# Nanobody variants against a halobacterial DUF7344 protein

The starting design is a 126-residue nanobody that sits against helices and the C-terminal tail of a DUF7344 domain-containing protein from Halobacteria. All structures and binding outcomes here are computed, and none comes from an experiment.

Target: MERISESPRSALRATTMQRTTDSASLDSMFDALRDPYRRRILTAISDHNPRDINEFTRNKFASISGDEDDPEQLELQLHHSHLPKLVEKGYIDWNHEAQTIRRGSNFDDIAPLLELIDDHADELPAEWP

Starting design: EVQLVESGGGVVQPGGSLRLSCAASGFDFELYIMHWVRQAPGKGPEWVSSISLFGGRKLYADSVKGRFTISRDNSKNTLYLQMNSLRPEDTALYYCARTNRGSGRRGEDLGALDYSSQGTLVTVSS

Predicted starting complex, target first:
Amino acid sequence: MERISESPRSALRATTMQRTTDSASLDSMFDALRDPYRRRILTAISDHNPRDINEFTRNKFASISGDEDDPEQLELQLHHSHLPKLVEKGYIDWNHEAQTIRRGSNFDDIAPLLELIDDHADELPAEWP
Amino acid sequence: EVQLVESGGGVVQPGGSLRLSCAASGFDFELYIMHWVRQAPGKGPEWVSSISLFGGRKLYADSVKGRFTISRDNSKNTLYLQMNSLRPEDTALYYCARTNRGSGRRGEDLGALDYSSQGTLVTVSS
């Protein structure tokens, strides 16, 4: 018997992984929203779709106070952290060839939260998104 | 370069209407709460109206509520103010402004604005 199943454990792990990656869970949504760049990405594709990834690496029109991001470093963060996390949750689809992103199959799970926040945007710190 | 350019001001009779536009460039317009502010001759600035990123929240000063309507078209990077039933006390320089995202203040706070347009004059007189 070559591979015992890990079927019972695989099924259990799949169930657990499915819960952990459940795009409708509050933990998944808040994890996505913890970072300013991910908030900017989700807000931008909620407004207009698709978007060029280059839109999110440019800081040429306004200084971000405290830390000006190096475009090369920001591109690395986008490619290795932010975009993969949002793709894993299904909130965005990333076209690597075109270097564009668009709303993913699970975007409708987080969209109501983004709209709810927009209904109260005047009550949030000005840094929102 | 951040640019906010307004238009649509002019002279109008009491009870008349005007529509102001504010064209934005040089920044990601859809990421900012936007505002209309006015300044009557010899007075300090007065907040008029604010609009959230998607337009889900629109706020108005009591003095204009029911008469003015703020809107935005993010595909055109343009902010609007429809002013109906104008009164002589609405006479002012009107300008648009964006929220300073790095201020730590609330989005509607006038002290939290970092860029504004030069203004367009609205005169309501008979």

Numbering runs sequentially along each chain, without an antibody scheme. The binder's CDR2 loop gathers around target Asp118, CDR1 forms salt bridges with target Arg40 and Arg51, and CDR3 rests against the tail. Each mutant is built on, and compared with, the best design so far, called the working design.

## 1. F54I

Binder Phe54 lies against target Thr43, Ser46 and Asp118, and its backbone hydrogen-bonds to Asp118. Does F54I give the target a stronger partner?

Result: Yes, a stronger partner is predicted, and F54I is kept. Ile54 retains the Asp118 contacts and trades Thr43 and Ser46 for target Asp47, while binder Ser75 reaches target His48. The smaller hydrophobic side chain may seat better against the helix.

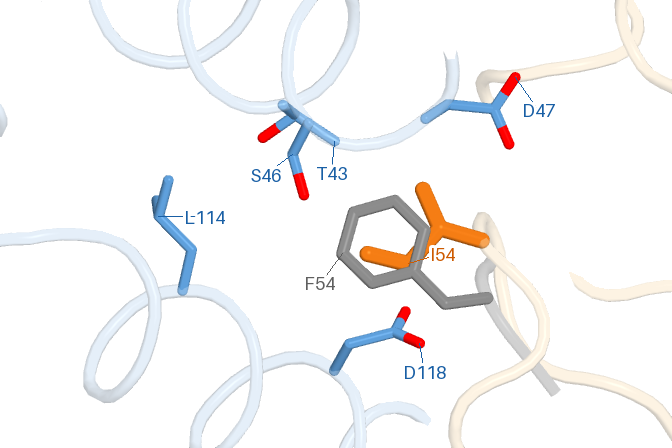
F54I near target Thr43, Ser46, Asp47 and Asp118, with the old side chain gray, the new one orange and target residues blue. Here and below, any dashes link polar atoms that lie close in one sampled model; only those that persist from model to model count as bonds in the text.

## 2. S52G

Binder Ser52 hydrogen-bonds to target Asp118. How does S52G alter the interaction?

Result: The predicted interaction is greatly diminished, and no reliable pose emerges. Glycine removes the hydroxyl and may also loosen the loop.

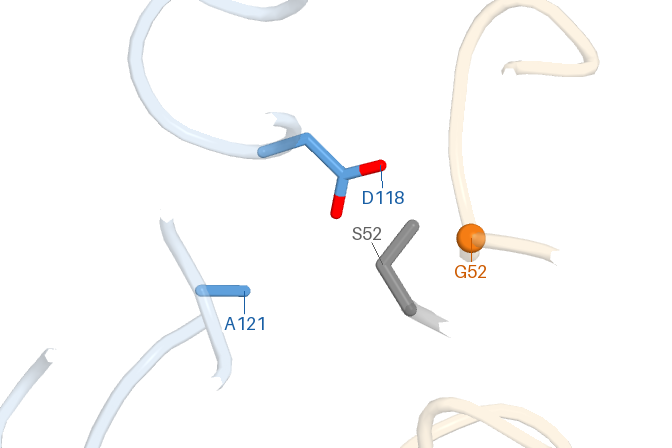
S52G with target Asp118 and Ala121.

## 3. G56D

The backbone of binder Gly56 hydrogen-bonds to target Asp118. If G56D is introduced, is binding predicted to drop?

Result: Yes, it is predicted to drop steeply, leaving the binder's placement uncertain. The new carboxylate is probably repelled by Asp118 and its acidic neighbours.

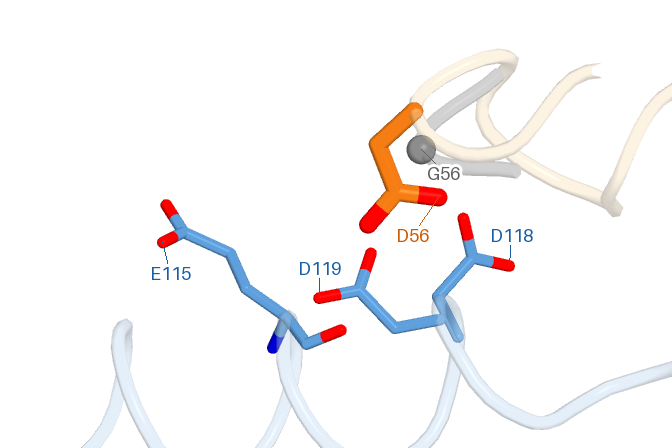
G56D laid onto the working design's pose, beside target Glu115, Asp118 and Asp119.

## 4. S52K

Binder Ser52 offers its hydroxyl to target Asp118. Is binding lost with S52K?

Result: Yes, predicted binding declines sharply. Lys52 contacts target Asp119 and forms a salt bridge with target Asp122, but the pose shifts and binder Gly56 loses its bond to Asp118. A complementary charge apparently cannot replace a short hydrogen bond donor here.

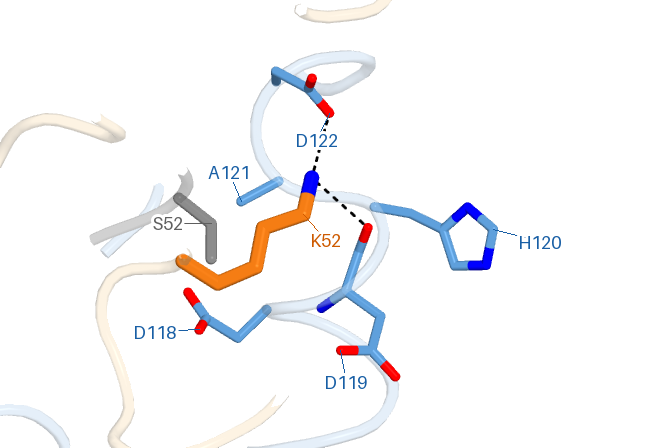
S52K with target Asp118, Asp119 and Asp122.

## 5. R57Y

Binder Arg57 touches target Asp119, hydrogen-bonds to its backbone and forms a salt bridge with target Asp122. In which direction does R57Y move binding?

Result: Downward: computed binding deteriorates greatly. Tyr57 still touches Asp119 but makes neither polar link. Keeping a bulky side chain without those links may be the cost.

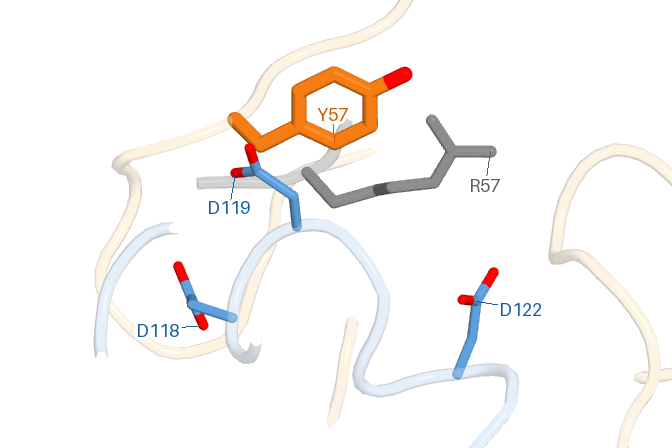
R57Y with target Asp118, Asp119 and Asp122.

## 6. D28Q + I33W

Binder Asp28 pairs with target Arg40 and touches target Phe61 and Ile64, while binder Ile33 rests on target Ala121. Does D28Q + I33W make a stronger partner?

Result: No, a far weaker one is predicted, with no dependable pose. Lost charge or crowding by tryptophan could be responsible, but the changes are not tested separately.

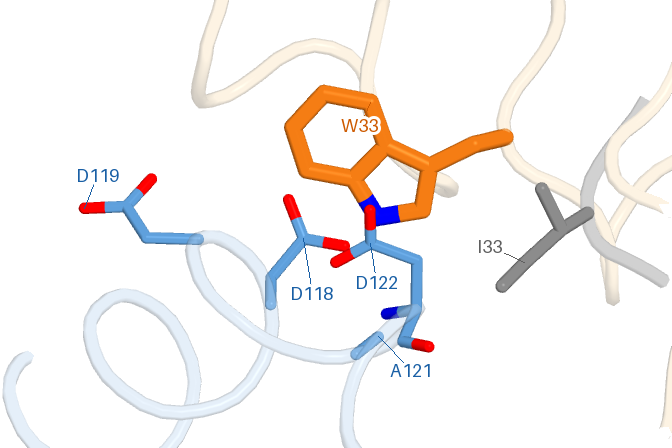
I33W with target Asp118, Ala121 and Asp122.

## 7. D28E + I54D

Binder Asp28 pairs with target Arg40, and binder Ile54 lies against target Asp47 and Asp118. How does D28E + I54D alter the interaction?

Result: The modelled interaction is greatly diminished, and the pose is unresolved. An acid between two target aspartates is a plausible cause, although the longer Glu28 may contribute.

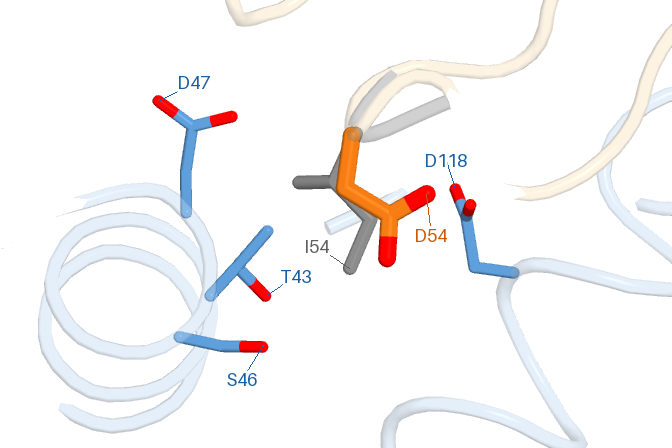
I54D laid onto the working design's pose, beside target Thr43, Ser46, Asp47 and Asp118.

## 8. F27Y

Binder Phe27 only grazes target Phe61. Assuming F27Y is introduced, is binding predicted to drop?

Result: No, it is predicted to stay about level, and the change is not kept. Tyr27 makes the same glancing contact, so its hydroxyl probably has little to engage.

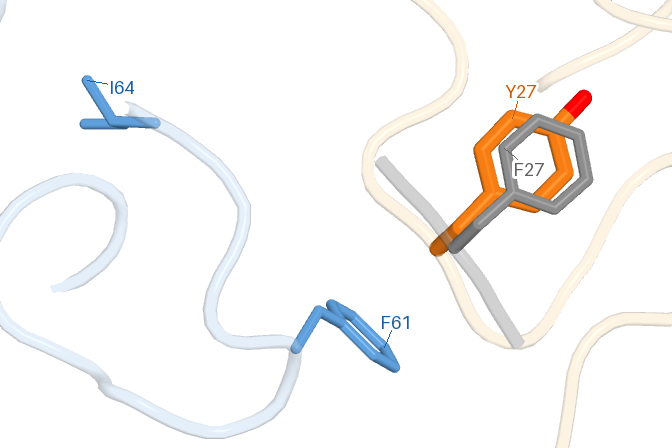
F27Y with target Phe61 and Ile64.

## 9. E30K

Binder Glu30 forms a salt bridge with target Arg51 but also sits near the target's acidic Asp47 and Glu55. Is binding lost with E30K?

Result: Yes, predicted binding declines heavily, and no convincing pose is found. Pairing with Arg51 seems to matter more than relieving repulsion from the nearby acids.

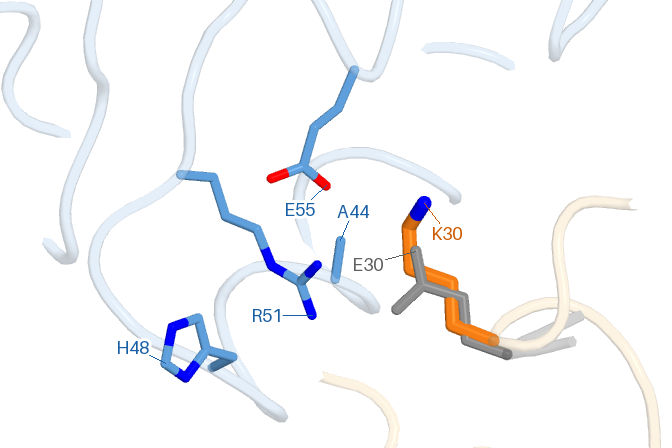
E30K with target His48, Arg51 and Glu55.

## 10. S52A

Binder Ser52 still hydrogen-bonds to target Asp118. Which way does binding move with S52A?

Result: Downward: predicted binding deteriorates severely, without a trustworthy pose. Alanine is close to serine in size, which points to the missing hydroxyl as the cause.

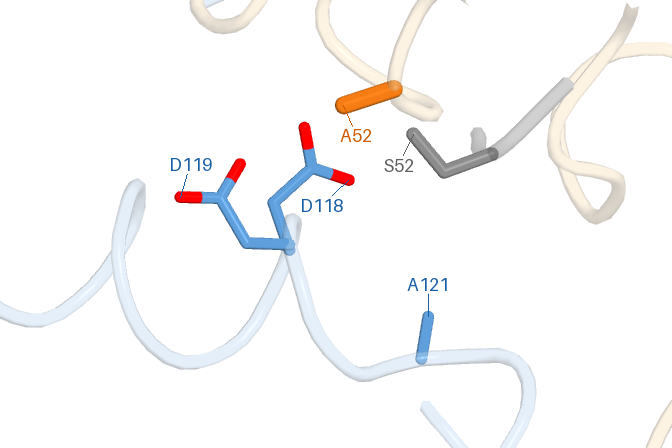
S52A with target Asp118, Asp119 and Ala121.

## 11. G56S

Binder Gly56 holds target Asp118 through its backbone alone. Does G56S give the target a stronger partner?

Result: Yes, a stronger partner is predicted, and G56S joins F54I in the working design. Ser56 keeps the backbone bond and adds one from its side chain, while the backbone of binder Gly55 also engages Asp118. A small neutral donor appears to suit this carboxylate.

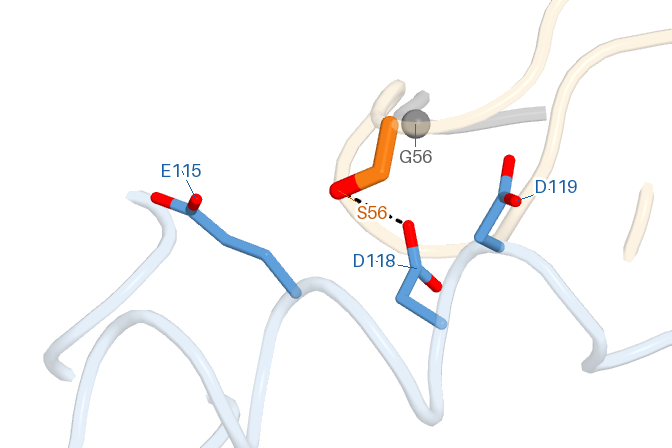
G56S with target Glu115, Asp118 and Asp119.

## 12. G26I + L53K

Binder Gly26 brushes target Phe61, and the backbone of binder Leu53 hydrogen-bonds to target Asp118. How does G26I + L53K alter the interaction?

Result: The computed interaction is much diminished, and the binder cannot be placed with confidence. Isoleucine might strain CDR1, or lysine might disturb the loop around Asp118; this mutant cannot distinguish them.

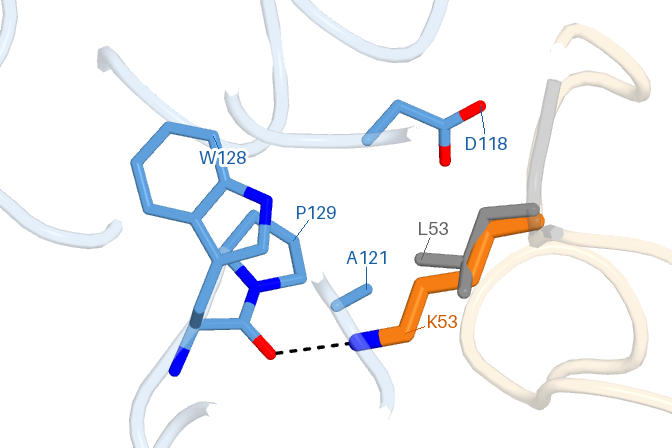
L53K with target Asp118, Ala121, Trp128 and Pro129.

## 13. S52T

Binder Ser52 now both hydrogen-bonds to and rests against target Asp118. If S52T is introduced, is binding predicted to drop?

Result: No, it is predicted to rise, and S52T is carried forward. Thr52 makes the same contacts, so these do not explain the gain. Its methyl group may help hold the hydroxyl in position.

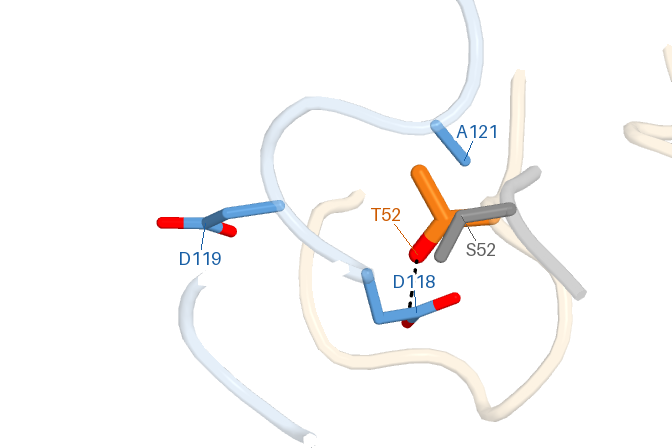
S52T with target Asp118, Asp119 and Ala121.

## 14. L31F + R57G

Binder Leu31 touches target Arg40 and Pro129. Binder Arg57 now only leans on target Asp119, without its earlier salt bridge. Is binding lost with L31F + R57G?

Result: No, a gain is predicted, and both changes are kept. Phe31 retains leucine's contacts and adds target Thr43 and Ala44, while Gly57 scarcely meets the target. Binder Thr52 gains a bond to the backbone of target Asp118. The ring may fill space better, and glycine may let CDR2 settle, but neither change can be credited alone.

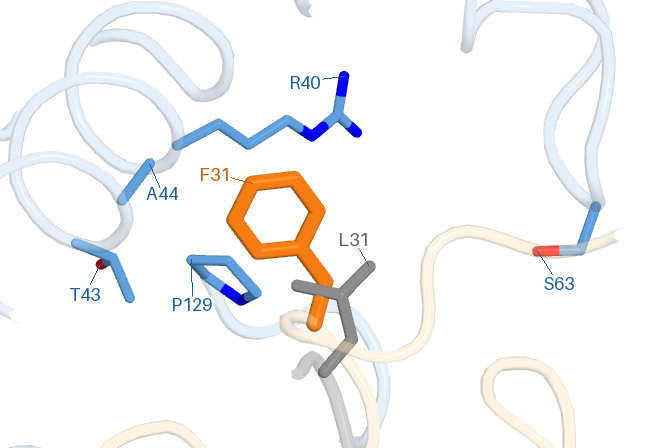
L31F with target Arg40, Thr43, Ala44 and Pro129.

## 15. E30Y + S56H

Binder Glu30 pairs with target Arg51, while binder Ser56 hydrogen-bonds to target Asp118 and touches target Asp119. In which direction does E30Y + S56H move binding?

Result: Downward: predicted binding deteriorates. Tyr30 lies against target Ala44 and Arg51 without a salt bridge, and binder Phe31 loses contact with Ala44. His56 keeps the Asp118 bonds and reaches target Glu115. The lost charge pair is a likely cost, though histidine's bulk may share the blame.

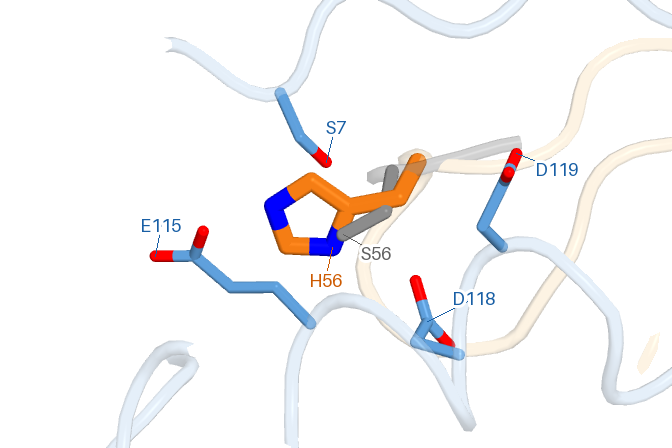
S56H with target Glu115, Asp118 and Asp119.

## The final design and what the target wants

The best design of the series is mutant 14, which carries L31F + S52T + F54I + G56S + R57G. Its predicted binding is far better than that of the starting design, and its interface is modelled with confidence.

Final design: EVQLVESGGGVVQPGGSLRLSCAASGFDFEFYIMHWVRQAPGKGPEWVSSITLIGSGKLYADSVKGRFTISRDNSKNTLYLQMNSLRPEDTALYYCARTNRGSGRRGEDLGALDYSSQGTLVTVSS

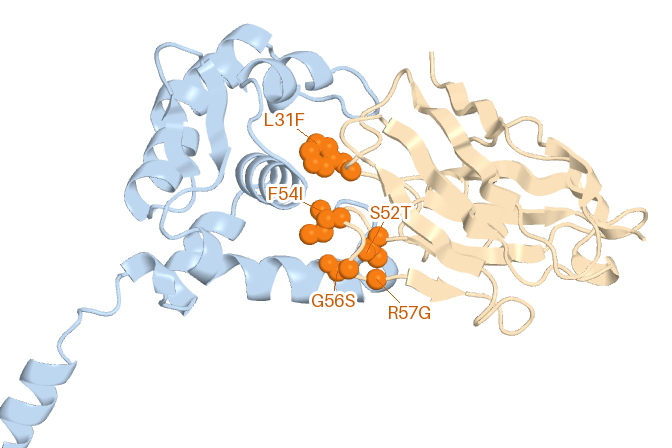
The final complex, with the target pale blue, the binder pale orange and side chains that differ from the start as orange spheres.

The predictions favor a binder whose residues 52 to 56 surround target Asp118 with hydrogen bond donors. They prefer small hydroxyl side chains at the ends of this stretch, threonine at 52 and serine at 56, with hydrophobic Leu53 and Ile54 between them. In CDR1, they favor glutamate at 30 to pair with target Arg51, and phenylalanine at 31, at least alongside glycine at 57. Binder position 27 is peripheral and accepts phenylalanine or tyrosine.

They argue against removing the hydroxyl at binder position 52, reversing the charge at 30, placing tyrosine at 57, or adding an acid at 56 and probably at 54. Even against this acidic surface, added positive charge is no shortcut: the predictions reward short, well-placed donors that preserve the hold on target Asp118.